The starting design is a 66-residue, three-helix minibinder against the fruit fly protein IP20310p. Every structure and binding outcome here is computed; nothing was measured.

Target: MERKLFRVWATPRSVLLVTYRLESEGATWSQGYNACQKITINERLSLLTDATEAQEEIREAALGISSFIDQCLVLTEAVDFFNCFAKMAKLQLANVYSISFNATEQALILNKKLSRIELEHYRCTNQTEQNYVKGTNTIFRSLDQCLQQNDTH

Starting binder: MSERDEQLERLLRLARRAYRRLRREGRGDADPDEVAAALAYLRFRAAYLPDEPLEPFIEPFERILA

Predicted structure:
Amino acid sequence: MERKLFRVWATPRSVLLVTYRLESEGATWSQGYNACQKITINERLSLLTDATEAQEEIREAALGISSFIDQCLVLTEAVDFFNCFAKMAKLQLANVYSISFNATEQALILNKKLSRIELEHYRCTNQTEQNYVKGTNTIFRSLDQCLQQNDTH
Amino acid sequence: MSERDEQLERLLRLARRAYRRLRREGRGDADPDEVAAALAYLRFRAAYLPDEPLEPFIEPFERILA
Repeated sequence: MERKLFRVWATPRSVLLVTYRLESEGATWSQGYNACQKITINERLSLLTDATEAQEEIREAALGISSFIDQCLVLTEAVDFFNCFAKMAKLQLANVYSISFNATEQALILNKKLSRIELEHYRCTNQTEQNYVKGTNTIFRSLDQCLQQNDTH
Repeated sequence: MSERDEQLERLLRLARRAYRRLRREGRGDADPDEVAAALAYLRFRAAYLPDEPLEPFIEPFERILA
């Protein structure tokens, strides 16, 4: 049996205080990490809502310009419908491109928001980790000082 | 079923008839710019109004432009 185990046993009050403080730091780390996760989940849910609303707006605009098809559906001959559809699609082409451009811009905005959420999560978890490292270093430094004082007595 | 689903069903029926006729008779007198616009619209519709596959309706327009 190594002398290290008996030395740890020989200062039980100091070991109990370090153990309690380390357990407290672990609980704080766990609470901080869970808070980061909760914030990120809520932000992702909000982003999903934004994405769903953008999808619905784009769908409604696409349906709105698609009403021209009804004008051609009165034609019973397939070739007549085909030619009507192509002619009317040309008249709607500026609207098709405008809606497509807006959809692309909305996707870029949503991607930027997602990137910001990921960066904020990374910052949050890094701060939680830094606080844990700082707290545990302080605890071990205090223990070292306490042990050095006992050794010089 | 929504009115938009019924519109898509009609488009698919007419596309099948048009496709069979164009396959039998070959390329028609269709204006290439109008056909290209129809193809652009169908791809736009597939992207933003996701319903049944539009390939049977798209293929006649692609063959005219080929």

The binder's helix 2 lies along the target's helices, reaching from target K90 past F85 to I58. Helix 1 covers target L73, F81 and F82, while helix 3 touches F82 and F85.

## Design 1

Which way does L14I/E34W/F61V move binding? Predicted binding deteriorates sharply, and no reliable pose emerges. Binder L14 originally rests on target F81, E34 on A86, K87 and K90, and F61 on F82 and F85. Bulky tryptophan may crowd its site, but any of the three could be responsible.

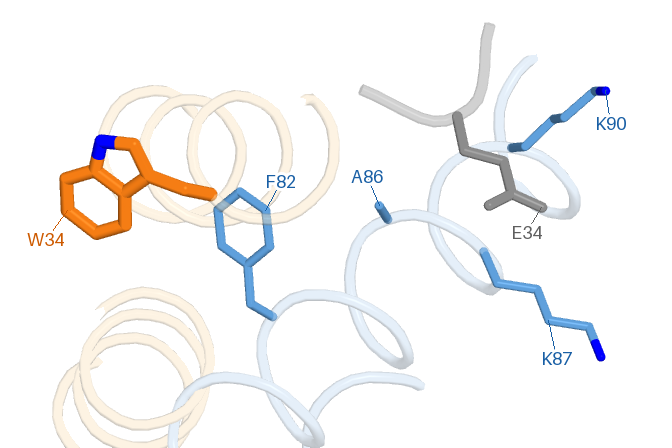
E34W, overlaid on the earlier pose, with the old side chain gray, the new one orange and target F82, A86, K87 and K90 blue. In every panel, a dashed line is a polar contact in that particular model; the description keeps to bonds found in a majority of the models.

## Design 2

Does A15L/E52L/F57Y bind more strongly than the starting design? Yes, predicted binding is far stronger, and these changes carry forward. Leucine 15 reaches target F81, which alanine did not, plausibly burying more hydrophobic surface. Binder position 52 has no lasting contact either way, and Y57 gives up target F85. Binder D31 also gains a salt bridge to target K90, and R10 a hydrogen bond to the backbone of target L73. No single change can take the credit.

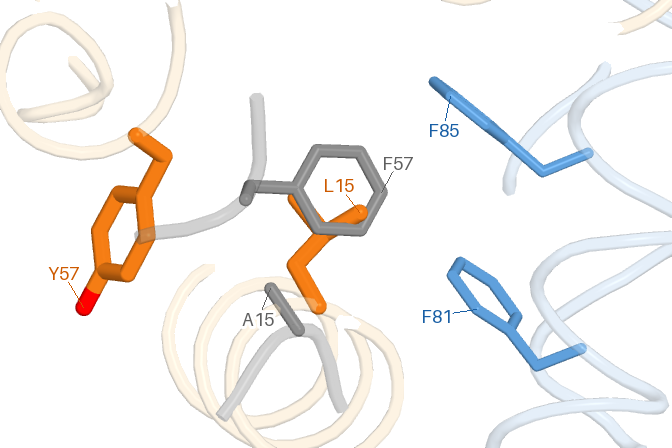
A15L and F57Y with target F81 and F85.

## Design 3

Does R10D/L49F/F61H leave binding unchanged? Yes, it is predicted to be about the same, so the best design so far stands. Aspartate 10 loses target L73, phenylalanine 49 adds target R59 to A62 and L63, and histidine 61 stays on target F82. The pose shifts, with helix 1 trading some contact with target F81 for F82, so gains may offset losses.

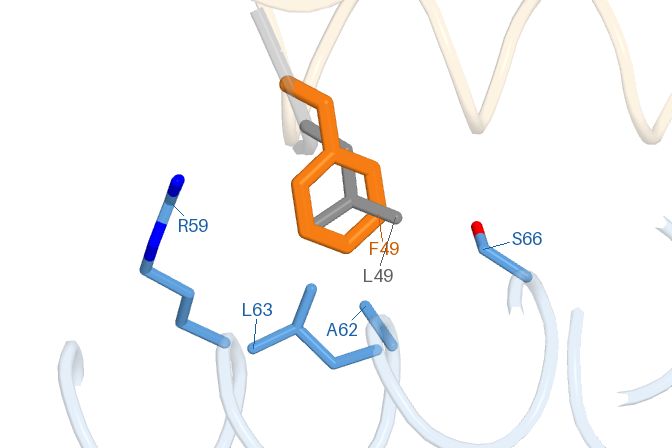
L49F with target R59, A62, L63 and S66.

## Design 4

Does E34K/A37V/L49F make the binder bind better? No, it is predicted to bind far worse, without a convincing pose. L49F was tolerated in design 3, so suspicion falls on the others. Lysine 34 may be repelled by target K87 and K90, and branched valine may not fit where alanine 37 nestles against target A89, K90 and L93.

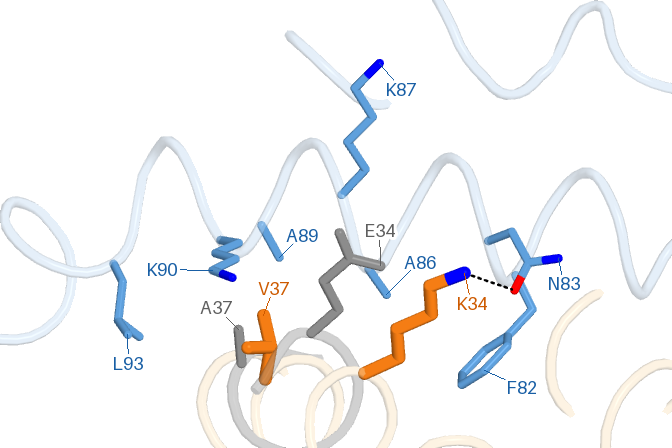
A37V and E34K with target A86, K87, A89, K90 and L93.

## Design 5

Might R21E/R45Y/Y48K make this a weaker binder? Yes, a much weaker one in the prediction, which finds no dependable pose. Glutamate 21 would face target E77 with a like charge, replacing a salt bridge. Lysine 48 brings charge where tyrosine lay against target I58, S100 and A103. Tyrosine 45 replaces an arginine that only grazed target S66 and I69.

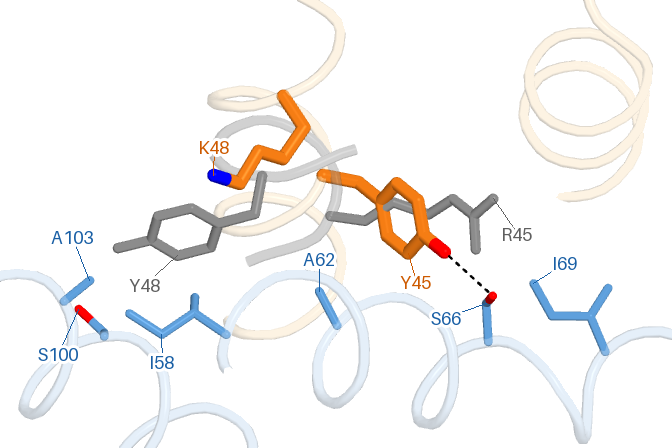
Y48K and R45Y with target I58, S66, I69, S100 and A103.

## Design 6

True or false: R10M/R21Y/L65A weakens binding. True, predicted binding drops. Methionine 10 still touches target L73 but cannot hydrogen-bond to its backbone. Tyrosine 21 keeps target V79 but loses the E77 salt bridge, and alanine 65 no longer reaches target F82. Design 3 tolerated losing R10, so the other losses may matter more.

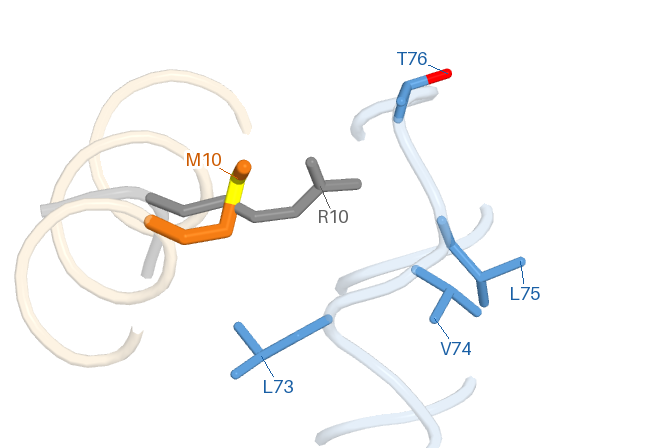
R10M with target L73, V74, L75 and T76.

## Design 7

In which direction does R10G/F44L/F61I shift binding? Steeply downward, by prediction. Glycine 10 abandons target L73 and may loosen its helix, while isoleucine 61 loses target F82. Leucine 44 retains target V96 and I99 but not A62 and I65, suggesting it is too small to bridge those helices. Binder R21 also loses its salt bridge.

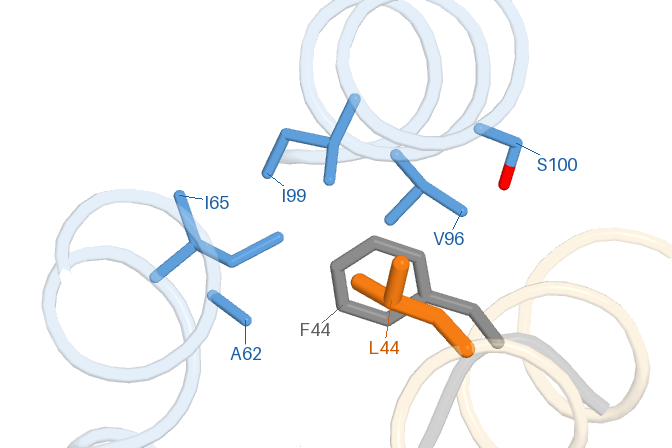
F44L with target A62, I65, V96 and I99.

## Design 8

Does Q7F/A38R/Y41T outbind the best design so far? No, modelled binding weakens. Phenylalanine 7 loses glutamine's contact with target L73. Arginine 38 keeps alanine's partners and hydrogen-bonds to the backbone of target F82, but the pose shifts. Threonine 41 still meets target I69 and F85, yet misses F68 and the hydrogen bond to S66, probably for lack of reach.

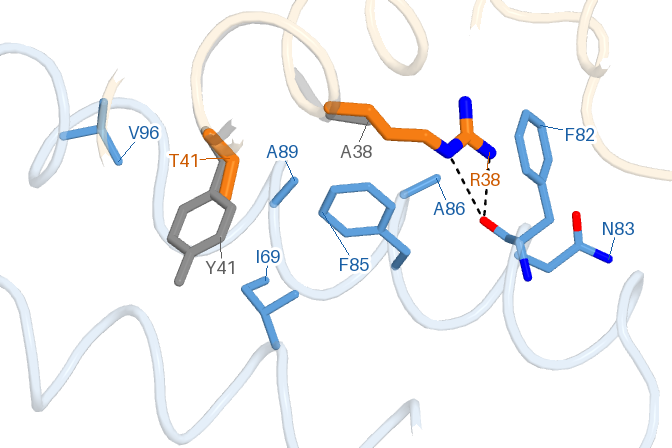
A38R and Y41T with target I69, F82, F85 and A86.

## Design 9

Is binding unchanged by L15V/A38I/Y41A? No, predicted binding falls heavily, and the pose is uncertain. Valine 15 may fall short of target F81, and isoleucine 38 adds branching where alanine sat close to target F82, F85 and A86. Alanine 41 removes the ring that lay among target F68, I69 and F85, likely leaving a hollow.

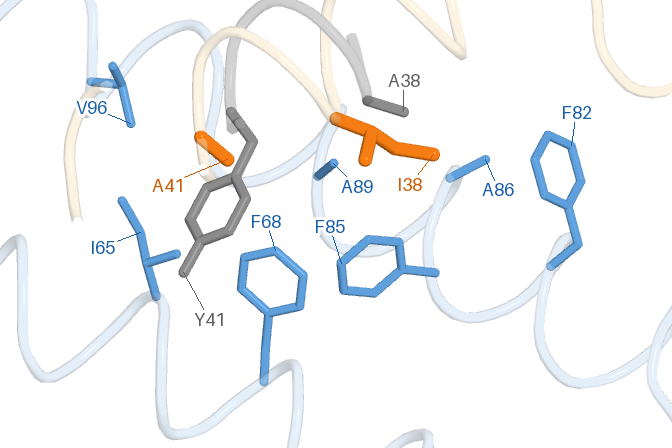
Y41A and A38I with target F68, F82, F85 and A86.

## Design 10

Does E34D/F44A/R45Y improve binding? No, computed binding is far worse, with no trustworthy pose. Aspartate 34 keeps its charge near target K87 and K90 but is shorter, and tyrosine 45 puts a ring near target S66 and I69. Alanine 44 probably vacates the hydrophobic pocket formed by target A62, I65, V96 and I99.

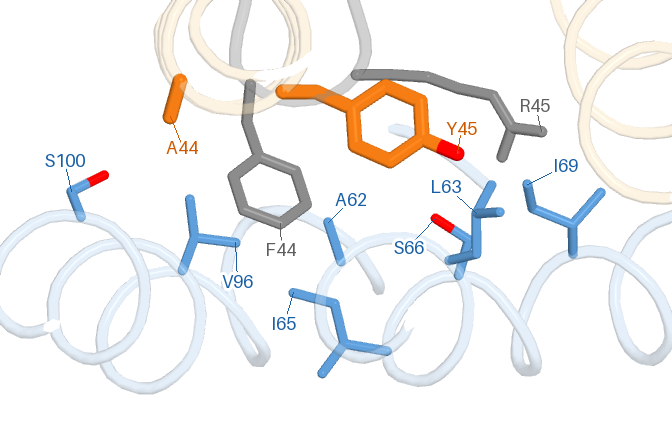
F44A and R45Y with target A62, I65, S66, I69 and V96.

## Design 11

Would R17Q/F44L/Y48M make a weaker binder? Yes, it is expected to be far weaker. Binder position 17 only brushes the target either way. Leucine 44 again loses target A62 and I65, while methionine 48 keeps target I58 and gains I99 but leaves S100 and A103. Smaller hydrophobic side chains seem poor substitutes for this pair of rings.

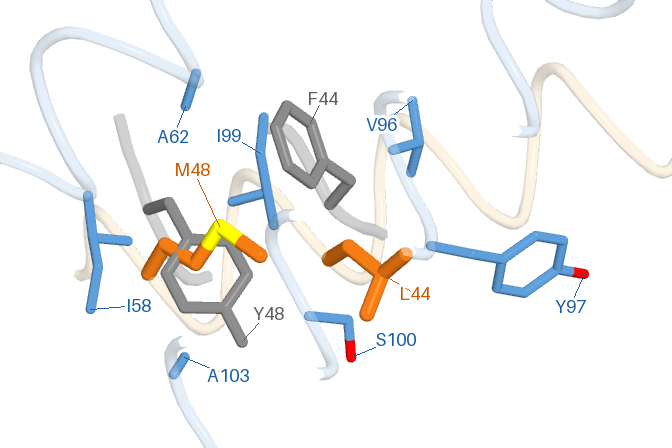
Y48M and F44L with target I58, A62, V96, I99, S100 and A103.

## Design 12

True or false: A18M/E34M/R45S gives a weaker binder. True, far weaker in the model, with no settled pose. Methionine may overfill the space where alanine 18 meets target A78 and F82. Position 34 loses its negative charge beside target K87 and K90, and serine 45 shortens a side chain that had little contact.

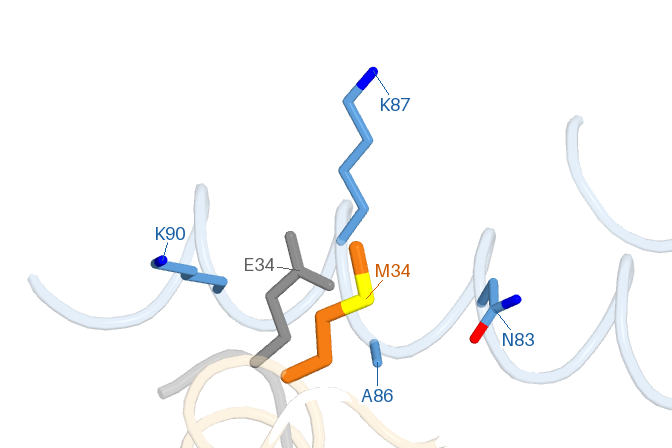
E34M with target N83, A86, K87 and K90.

## Design 13

Which way does R4L/L14V/R17K take binding? Predicted binding deteriorates greatly. Leucine 4 sits more firmly on target L63, valine 14 still touches target F81, and lysine 17 skims target A78. Binder R10 loses its hydrogen bond to target L73, and binder A38 leaves target F82, but these modest differences hardly explain so large a drop.

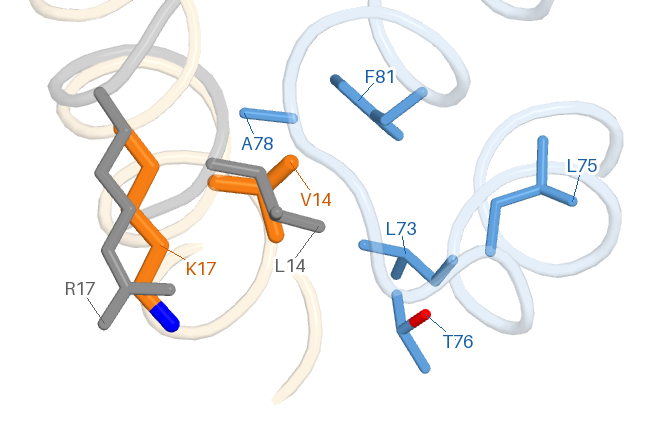
L14V and R17K with target L73, T76, A78 and F81.

## Design 14

Does L22I/P60Q/I64V bind more strongly than the best design so far? Yes, stronger binding is predicted, and these changes are kept. Isoleucine 22 rests on target F82 as leucine did, while binder positions 60 and 64 make no lasting contact before or after. The contacts do not explain the gain, although replacing proline might steady helix 3.

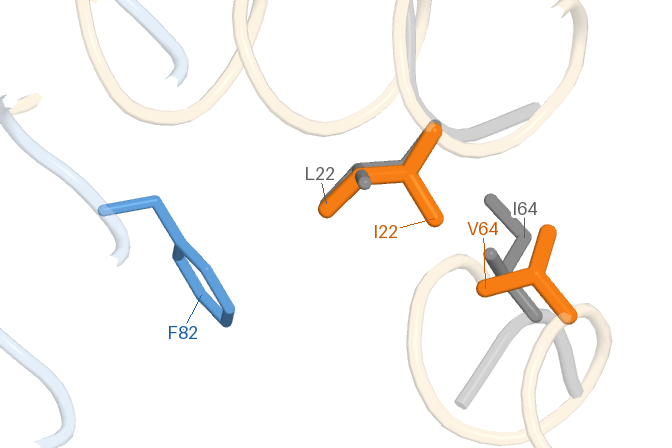
L22I and I64V with target F82.

## Design 15

Does L15I/D33N/L49F leave binding where it was? No, predicted binding plunges, and no pose is credible. Isoleucine 15 branches nearer the backbone and may meet target F81 poorly, while asparagine 33 removes a negative charge beside target K90. L49F, at target R59, A62 and L63, is less suspect given design 3.

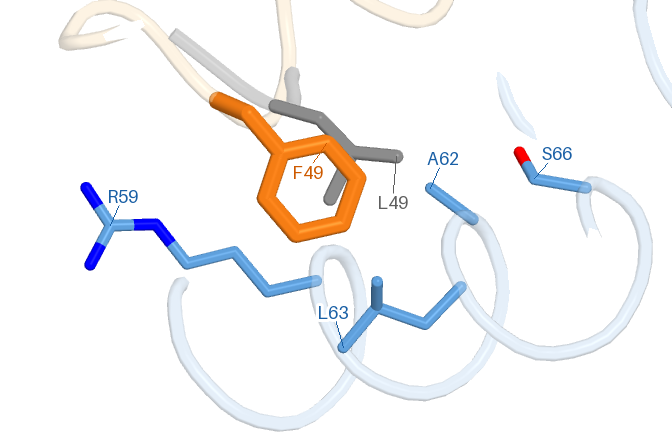
L49F, overlaid on the earlier pose, with target R59, A62, L63 and S66.

## Design 16

Does L15V/A38M/R45F help the binder bind? No, it is predicted to bind much worse, with its placement unresolved. Valine 15 again shortens the side chain facing target F81. Methionine 38 adds bulk against target F82, F85 and A86, and phenylalanine 45 adds a ring near target S66 and I69. Their separate effects are unknown.

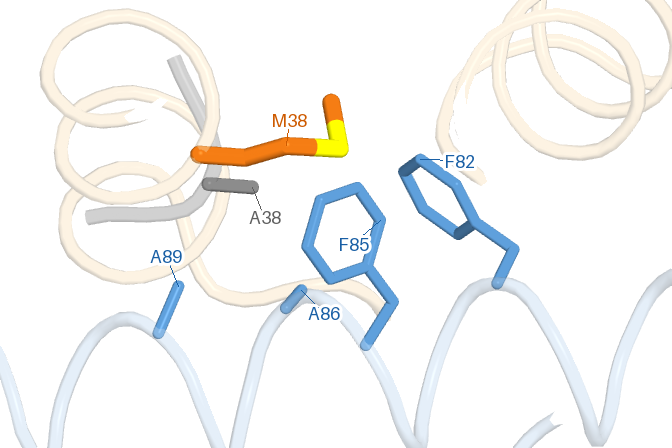
A38M with target F82, F85, A86 and A89.

## What the target wants

The best overall is design 14, which carries A15L/L22I/E52L/F57Y/P60Q/I64V. It has a confidently modelled interface and is predicted to bind far better than the starting design.

Final binder: MSERDEQLERLLRLLRRAYRRIRREGRGDADPDEVAAALAYLRFRAAYLPDLPLEPYIEQFERVLA

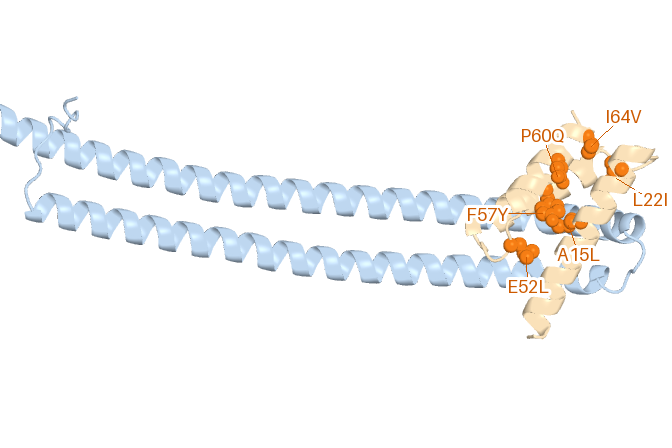
The final complex, with the target pale blue, the binder pale orange and side chains that differ from the start as orange spheres.

Because changes came in groups, preferences at single positions are inferences. The predictions favor aromatic rings at binder 41, 44 and 48 along the target's hydrophobic helical face, with Y41 also hydrogen-bonding to target S66. They favor leucines at binder 11, 14 and 15 around target F81, a hydrophobic residue at 22 on target F82, and alanines at 18, 37 and 38, where the helices pass close to the target.

At the edges, they favor complementary charges: binder R21 opposite target E77, and binder D31, D33 and E34 near target K90. Binder positions 10, 49 and 61 appear more forgiving. The predictions argue against shrinking the central rings, enlarging the close-set alanines, swapping L14 or L15 for valine or isoleucine, removing those edge charges, or replacing R45 despite its light contact.